User: The target is UPF0102 protein Greene101449_662 from Candidatus Peregrinibacteria: MADHLITGRNGEDVAMRYLLTSGYGLLGRNVRIARDELDLIVYDPVDGVIVFVEVKSRTINDPDFTPLLNFTDDKRACVARAAQRWIADQEKEWGWRIDLVLVAEGKVIDHLKDVNN

The starting antibody Fv, numbered sequentially along each chain, is: VH: EVQLLESGGGVVQPGGSLRLSCAASGFTGRVLSENWVRQAPGRGLEWVSAINVIGGSTYYADSVKGRFTISRDNSKNTLYLQMNSLRAEDTAVYYCAKKGMYEDEDGDYTVEWYWGQGTLVTVSS VL: DIVMTQSPLSLPVTPGEPASISCRSSQSSSPLRFEQFADWYLQKPGQSPQLLIYLTSYRASGVPDRFSGSGSGTDFTLKISRVEAEDVGVYYCMQNTEFPYTFGQGTRLEIK

Model: Every structure here, and every gain, loss or neutral result, is a computational estimate rather than a measurement.

User: What comes of heavy Y to W at position 109, with light F to Y at position 37 and Y to F at position 58?

Model: This candidate is less likely to bind than the starting design, by the model. Heavy W109 rests against target Y18 as the tyrosine does, and heavy D106 gains a backbone hydrogen bond to target K107. However, light Y37 loses target L26, and light F58 lacks the hydroxyl that bonds to target D13. Either loss could matter, and the starting design remains the incumbent.

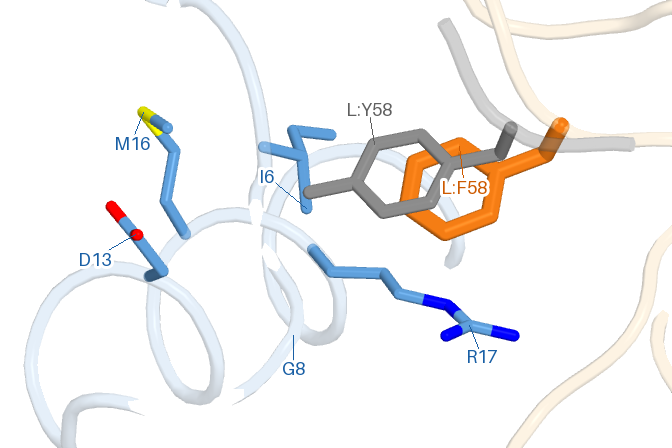
Light Y to F at position 58 near target D13 and R17, with the old side chain gray, the new one orange and target residues blue. Dashes in these pictures mark polar contacts in a single prediction; the description keeps to bonds found in a majority of the models.

User: And heavy N to R at position 52?

Model: Predicted stability is about the same, so the incumbent stays. The asparagine has no lasting contact with the target, while the longer arginine reaches target P45, apparently to little effect.

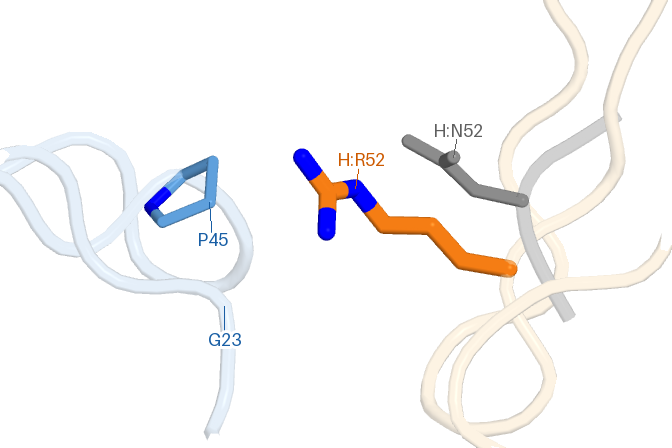
Heavy N to R at position 52, with target G23 and P45.

User: What about light R to F at position 33 and E to R at position 35?

Model: The pair is predicted to destabilize the complex and is dropped. Light position 33 only grazes target L26 and L27 either way. Light R35 keeps the backbone hydrogen bond with target L26 but loses the salt bridge to target R29. Reversing that charge may be the cost, despite a new bridge from heavy D108 to target R9.

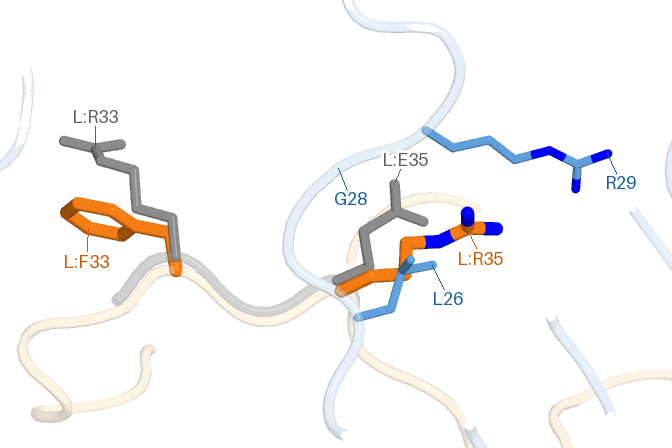
Light R to F at position 33 and E to R at position 35, with target L26 and R29.

User: How do light L to E at position 55 and Y to W at position 58 fare?

Model: By the model, they make the antibody less likely to bind. Light E55 trades nonpolar contact with target L20 for a salt bridge to target R17. Light W58 loses the bond to target D13 and only brushes R17. The bridge, and a new contact between heavy I54 and target S22, seem insufficient compensation.

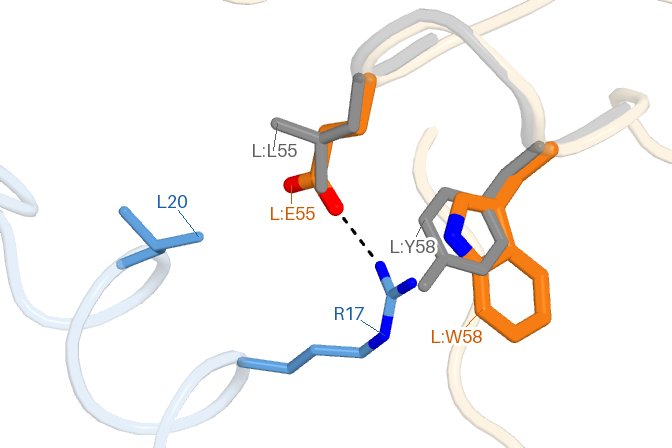
Light L to E at position 55 and Y to W at position 58 near target R17 and L20, with the old binder overlaid on the new pose.

User: What does light F to Y at position 37 do alone?

Model: It is predicted to destabilize the complex. Phenylalanine lies against target L20 and L26, whereas tyrosine keeps only L20, suggesting that a hydroxyl suits this nonpolar patch poorly. That may also explain some of the first candidate's loss.

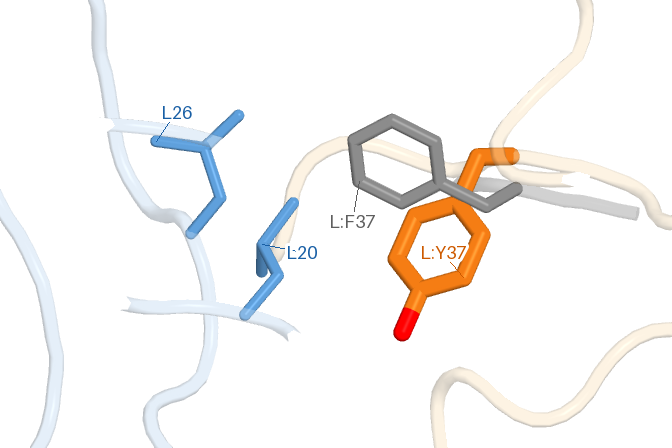
Light F to Y at position 37, with target L20 and L26.

User: What about heavy V to I at position 111 with light F to L at position 34?

Model: This candidate is more likely to bind, by the model, and becomes the incumbent. Heavy I111 still meets target T21, with one more carbon. The smaller light L34 keeps target G25 and L27 but gives up Y43. Elsewhere, heavy Y109 gains contact with target T21 and a hydrogen bond to the backbone of target V108, while light E35 loses its bridge to target R29. The loops may settle better overall, but neither substitution can be credited alone.

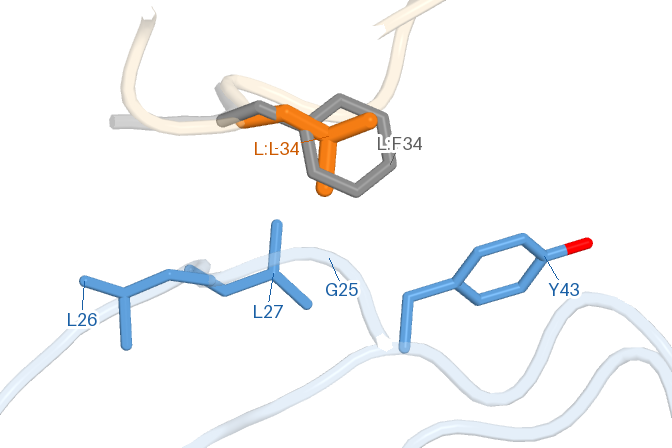
Light F to L at position 34, with target G25, L27 and Y43.

User: And light L to F at position 32, Y to F at position 54 and Y to F at position 58?

Model: The model finds this about as likely to bind as the incumbent, so none is kept. Light F32 touches the same target L27, I50, Y43 and W94 as leucine. Light F54 loses the incumbent's hydrogen bond to target R17, and heavy M101 slips off target S22. Gains may offset this: light F58 and F37 reach target I6, and heavy E103 forms a salt bridge with target K107.

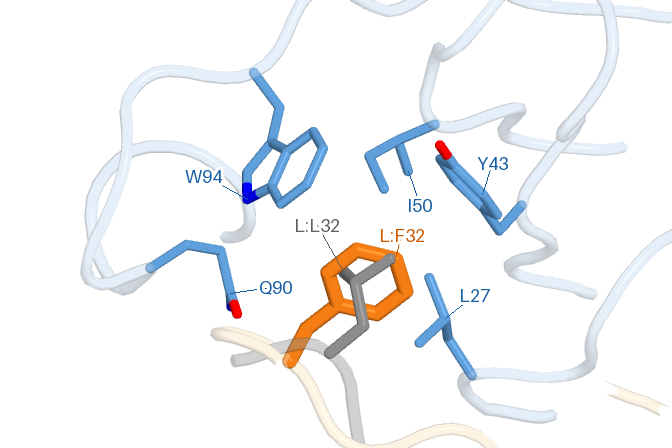
Light L to F at position 32, with target L27, Y43, I50 and W94.

User: What happens with heavy M to Q at position 101?

Model: The substitution is predicted to stabilize the complex and is carried forward. Glutamine preserves methionine's contact with target T21 and S22 and adds hydrogen bonds to both. An amide of similar reach probably suits these two hydroxyl-bearing residues better than a thioether does.

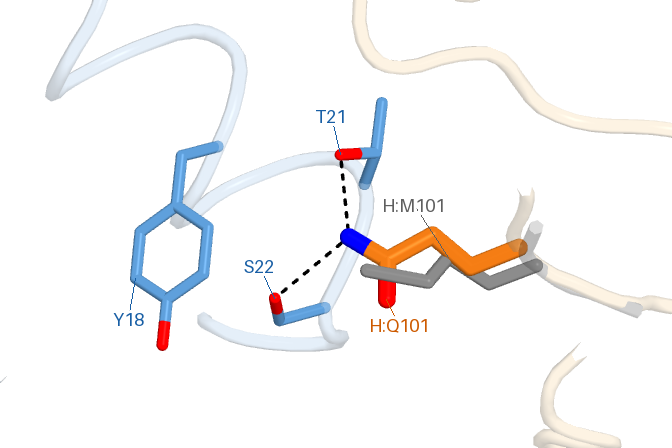
Heavy M to Q at position 101, with target Y18, T21 and S22.

User: How about heavy D to Q at position 106 and T to H at position 110, with light Y to Q at position 58?

Model: Together they leave predicted stability essentially unchanged, and the incumbent stands. Both new heavy residues merely skim the target, and light Q58 shifts from target R17 to I6. Target R17 gains a salt bridge with heavy D108 but loses hydrogen bonds to heavy Y109 and light Y54, plausibly an even exchange.

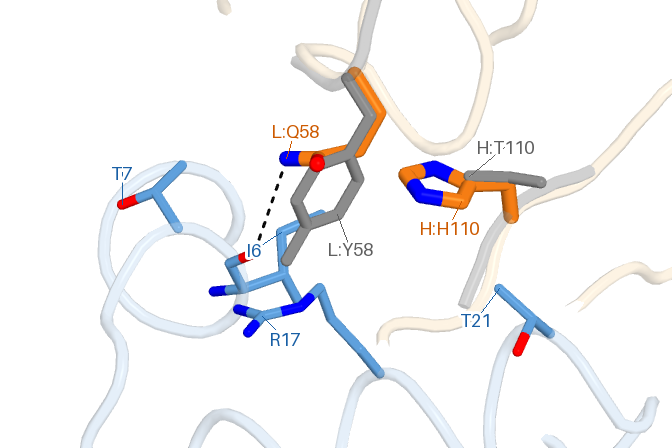
Light Y to Q at position 58 and heavy T to H at position 110, with target I6, R17 and T21.

User: And light Y to F at position 58 by itself?

Model: It is neutral in the prediction and is not kept. The ring stays against target R17 and adds target I6. The incumbent's tyrosine no longer bonds to target D13, which may be why its hydroxyl is dispensable.

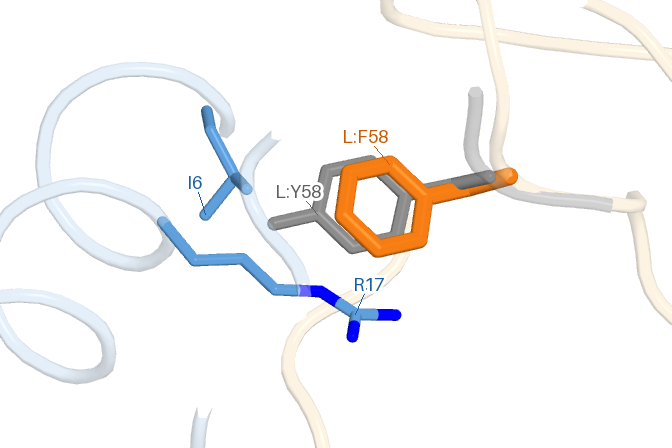
Light Y to F at position 58, with target I6 and R17.

User: What of light R to K at position 33?

Model: The candidate is about equally likely to bind, by the model, so arginine stays. Both side chains are positive, and neither does more than brush target L26 and L27.

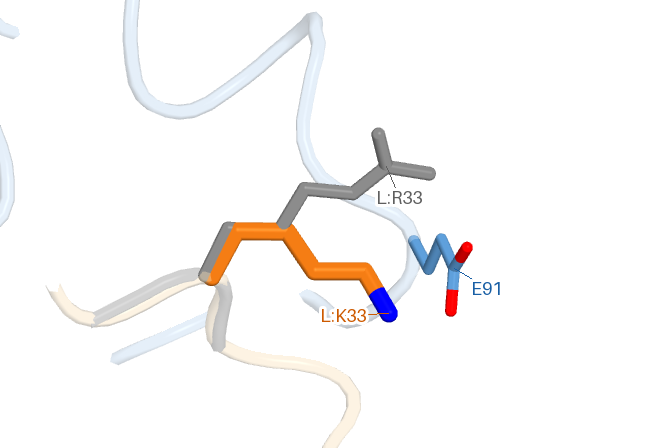
Light R to K at position 33, with target E91.

User: What follows from heavy I to R at position 54 with light R to Y at position 33?

Model: No clear change in stability is predicted, and neither is adopted. Heavy R54 keeps contact with target V46 and forms a salt bridge with target D44, while light Y33 hydrogen-bonds to target E91. However, that arginine also approaches the positive target K113, and heavy Q101 loses packing against target S22, which may cancel the polar gains.

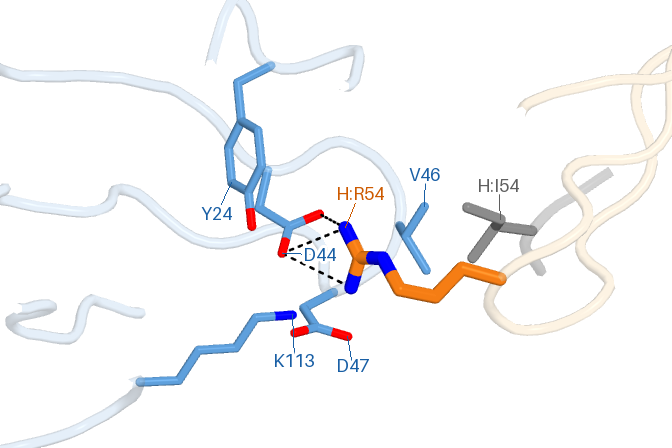
Heavy I to R at position 54, with target D44, V46 and K113.

User: What about heavy I to V at position 111, with light L to Y at position 34 and Y to R at position 54?

Model: This candidate is far less likely to bind, by the model. In the incumbent, these positions meet target T21, G25 with L27, and R17, respectively. The altered antibody cannot be placed reliably, so there are no new contacts to explain the drop. Repulsion between light R54 and target R17 is only one possibility.

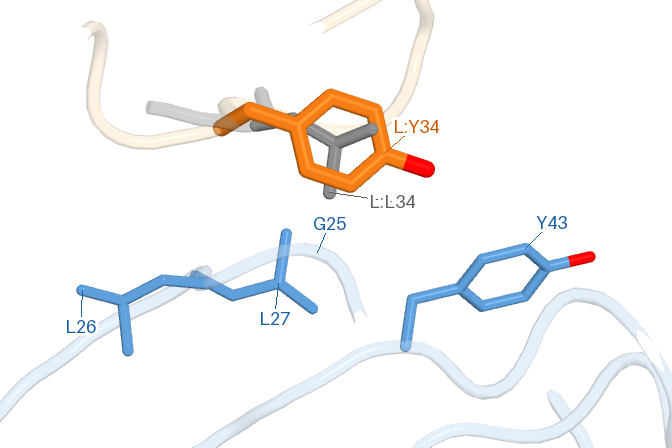
Light L to Y at position 34, with target G25, L27 and Y43.

User: And light Y to H at position 54?

Model: Histidine is predicted to destabilize the complex. The framework tyrosine hydrogen-bonds to target R17, while the shorter histidine hardly reaches it. Phenylalanine also loses that bond within a neutral candidate, so ring size or hydrophobicity may matter too, unless its companion substitutions mask a cost.

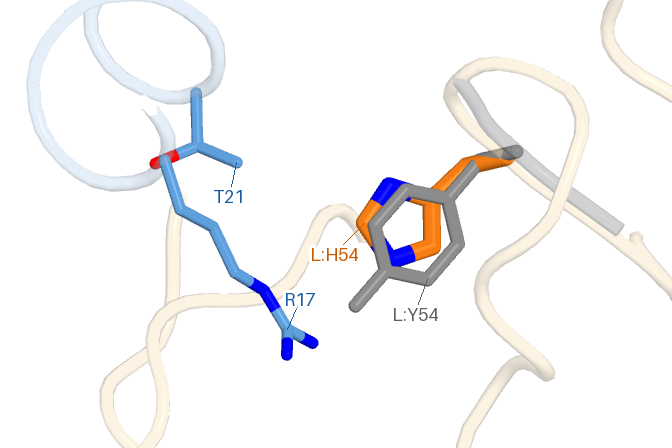
Light Y to H at position 54, with target R17 and T21.

User: How do heavy N to R at position 52 and Y to W at position 109 fare with light Y to F at position 58?

Model: They are predicted to stabilize the complex, and all three enter the incumbent. Heavy R52 reaches target P45, and light F58 stays on target R17. Heavy W109 keeps target Y18 and a backbone hydrogen bond to R17, but loses target T21 and V108, so the contacts do not readily explain the gain. Heavy R52 and light F58 are each neutral alone, which hints at the tryptophan or a combined effect, but no candidate isolates it.

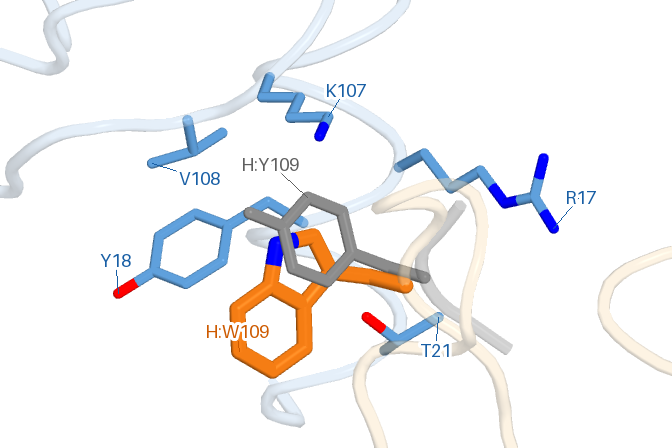
Heavy Y to W at position 109, with target R17, Y18, T21 and V108.

User: What about heavy G to A at position 107 with light F to D at position 37?

Model: The pair is predicted to destabilize the complex severely, leaving no trustworthy bound arrangement. Heavy G107 only grazes target K107, while light F37 covers target L20 and L26. A charge against those leucines is the likelier culprit, consistent with tyrosine's result there, though alanine could also strain the heavy loop.

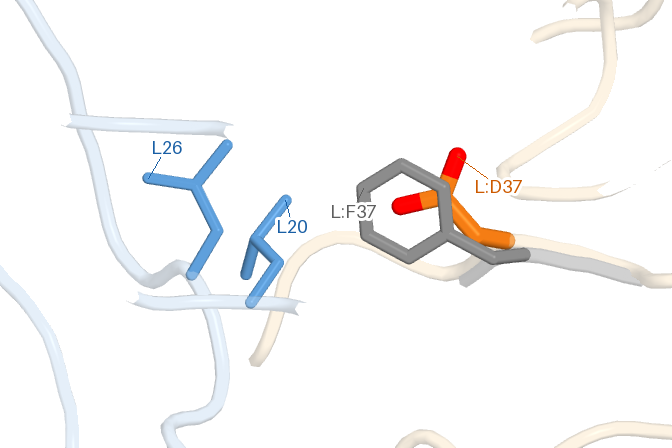
Light F to D at position 37, with target L20 and L26.

User: And heavy I to E at position 54?

Model: By the model, binding is about as likely as before, so isoleucine stays. Glutamate rests against target V46, which the incumbent's isoleucine only skims. This position appears tolerant of different chemistry.

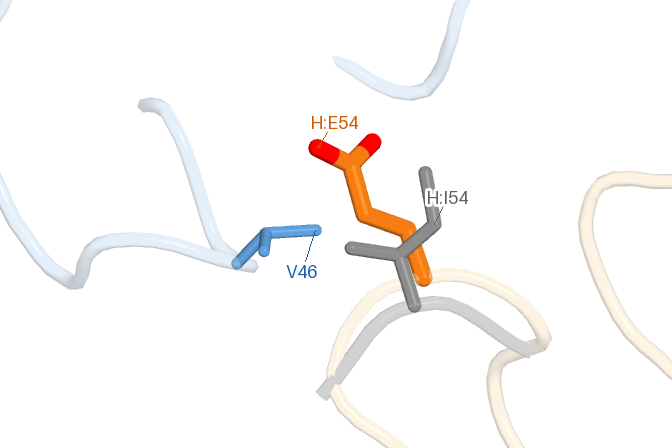
Heavy I to E at position 54, with target V46.

User: Which design is best overall, and what does this target want?

Model: The best carries heavy R52, Q101, W109 and I111 with light L34 and F58, and is far more likely to bind than the start, by the model: VH: EVQLLESGGGVVQPGGSLRLSCAASGFTGRVLSENWVRQAPGRGLEWVSAIRVIGGSTYYADSVKGRFTISRDNSKNTLYLQMNSLRAEDTAVYYCAKKGQYEDEDGDWTIEWYWGQGTLVTVSS VL: DIVMTQSPLSLPVTPGEPASISCRSSQSSSPLRLEQFADWYLQKPGQSPQLLIYLTSFRASGVPDRFSGSGSGTDFTLKISRVEAEDVGVYYCMQNTEFPYTFGQGTRLEIK

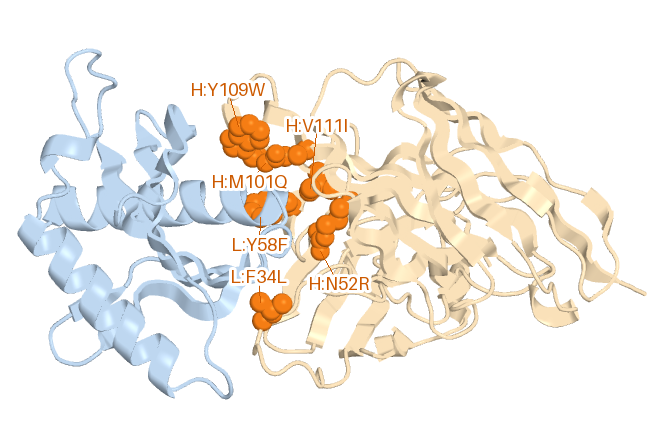
The whole final complex, with the target pale blue, the binder pale orange and side chains that differ from the start as orange spheres.

On the light chain, the predictions favor nonpolar coverage: P31 and L32 at the patch around target W94, L34 on target G25 and L27, and F37 and L55 on target L20. Light E35 pairs its backbone with target L26, and light Y54 and F58 flank target R17.

On the heavy chain, they favor an amide at position 101 for target T21 and S22, the one gain traced to a single substitution. Alongside it, they favor a large aromatic at position 109 on target Y18 and a branched nonpolar side chain at position 111 on target T21.

They disfavor polarity at light position 37 and histidine at light position 54. Less certainly, since these occur only in combinations, they disfavor arginine at light positions 35 and 54 and glutamate at light position 55. Extra salt bridges bring no dependable predicted gain.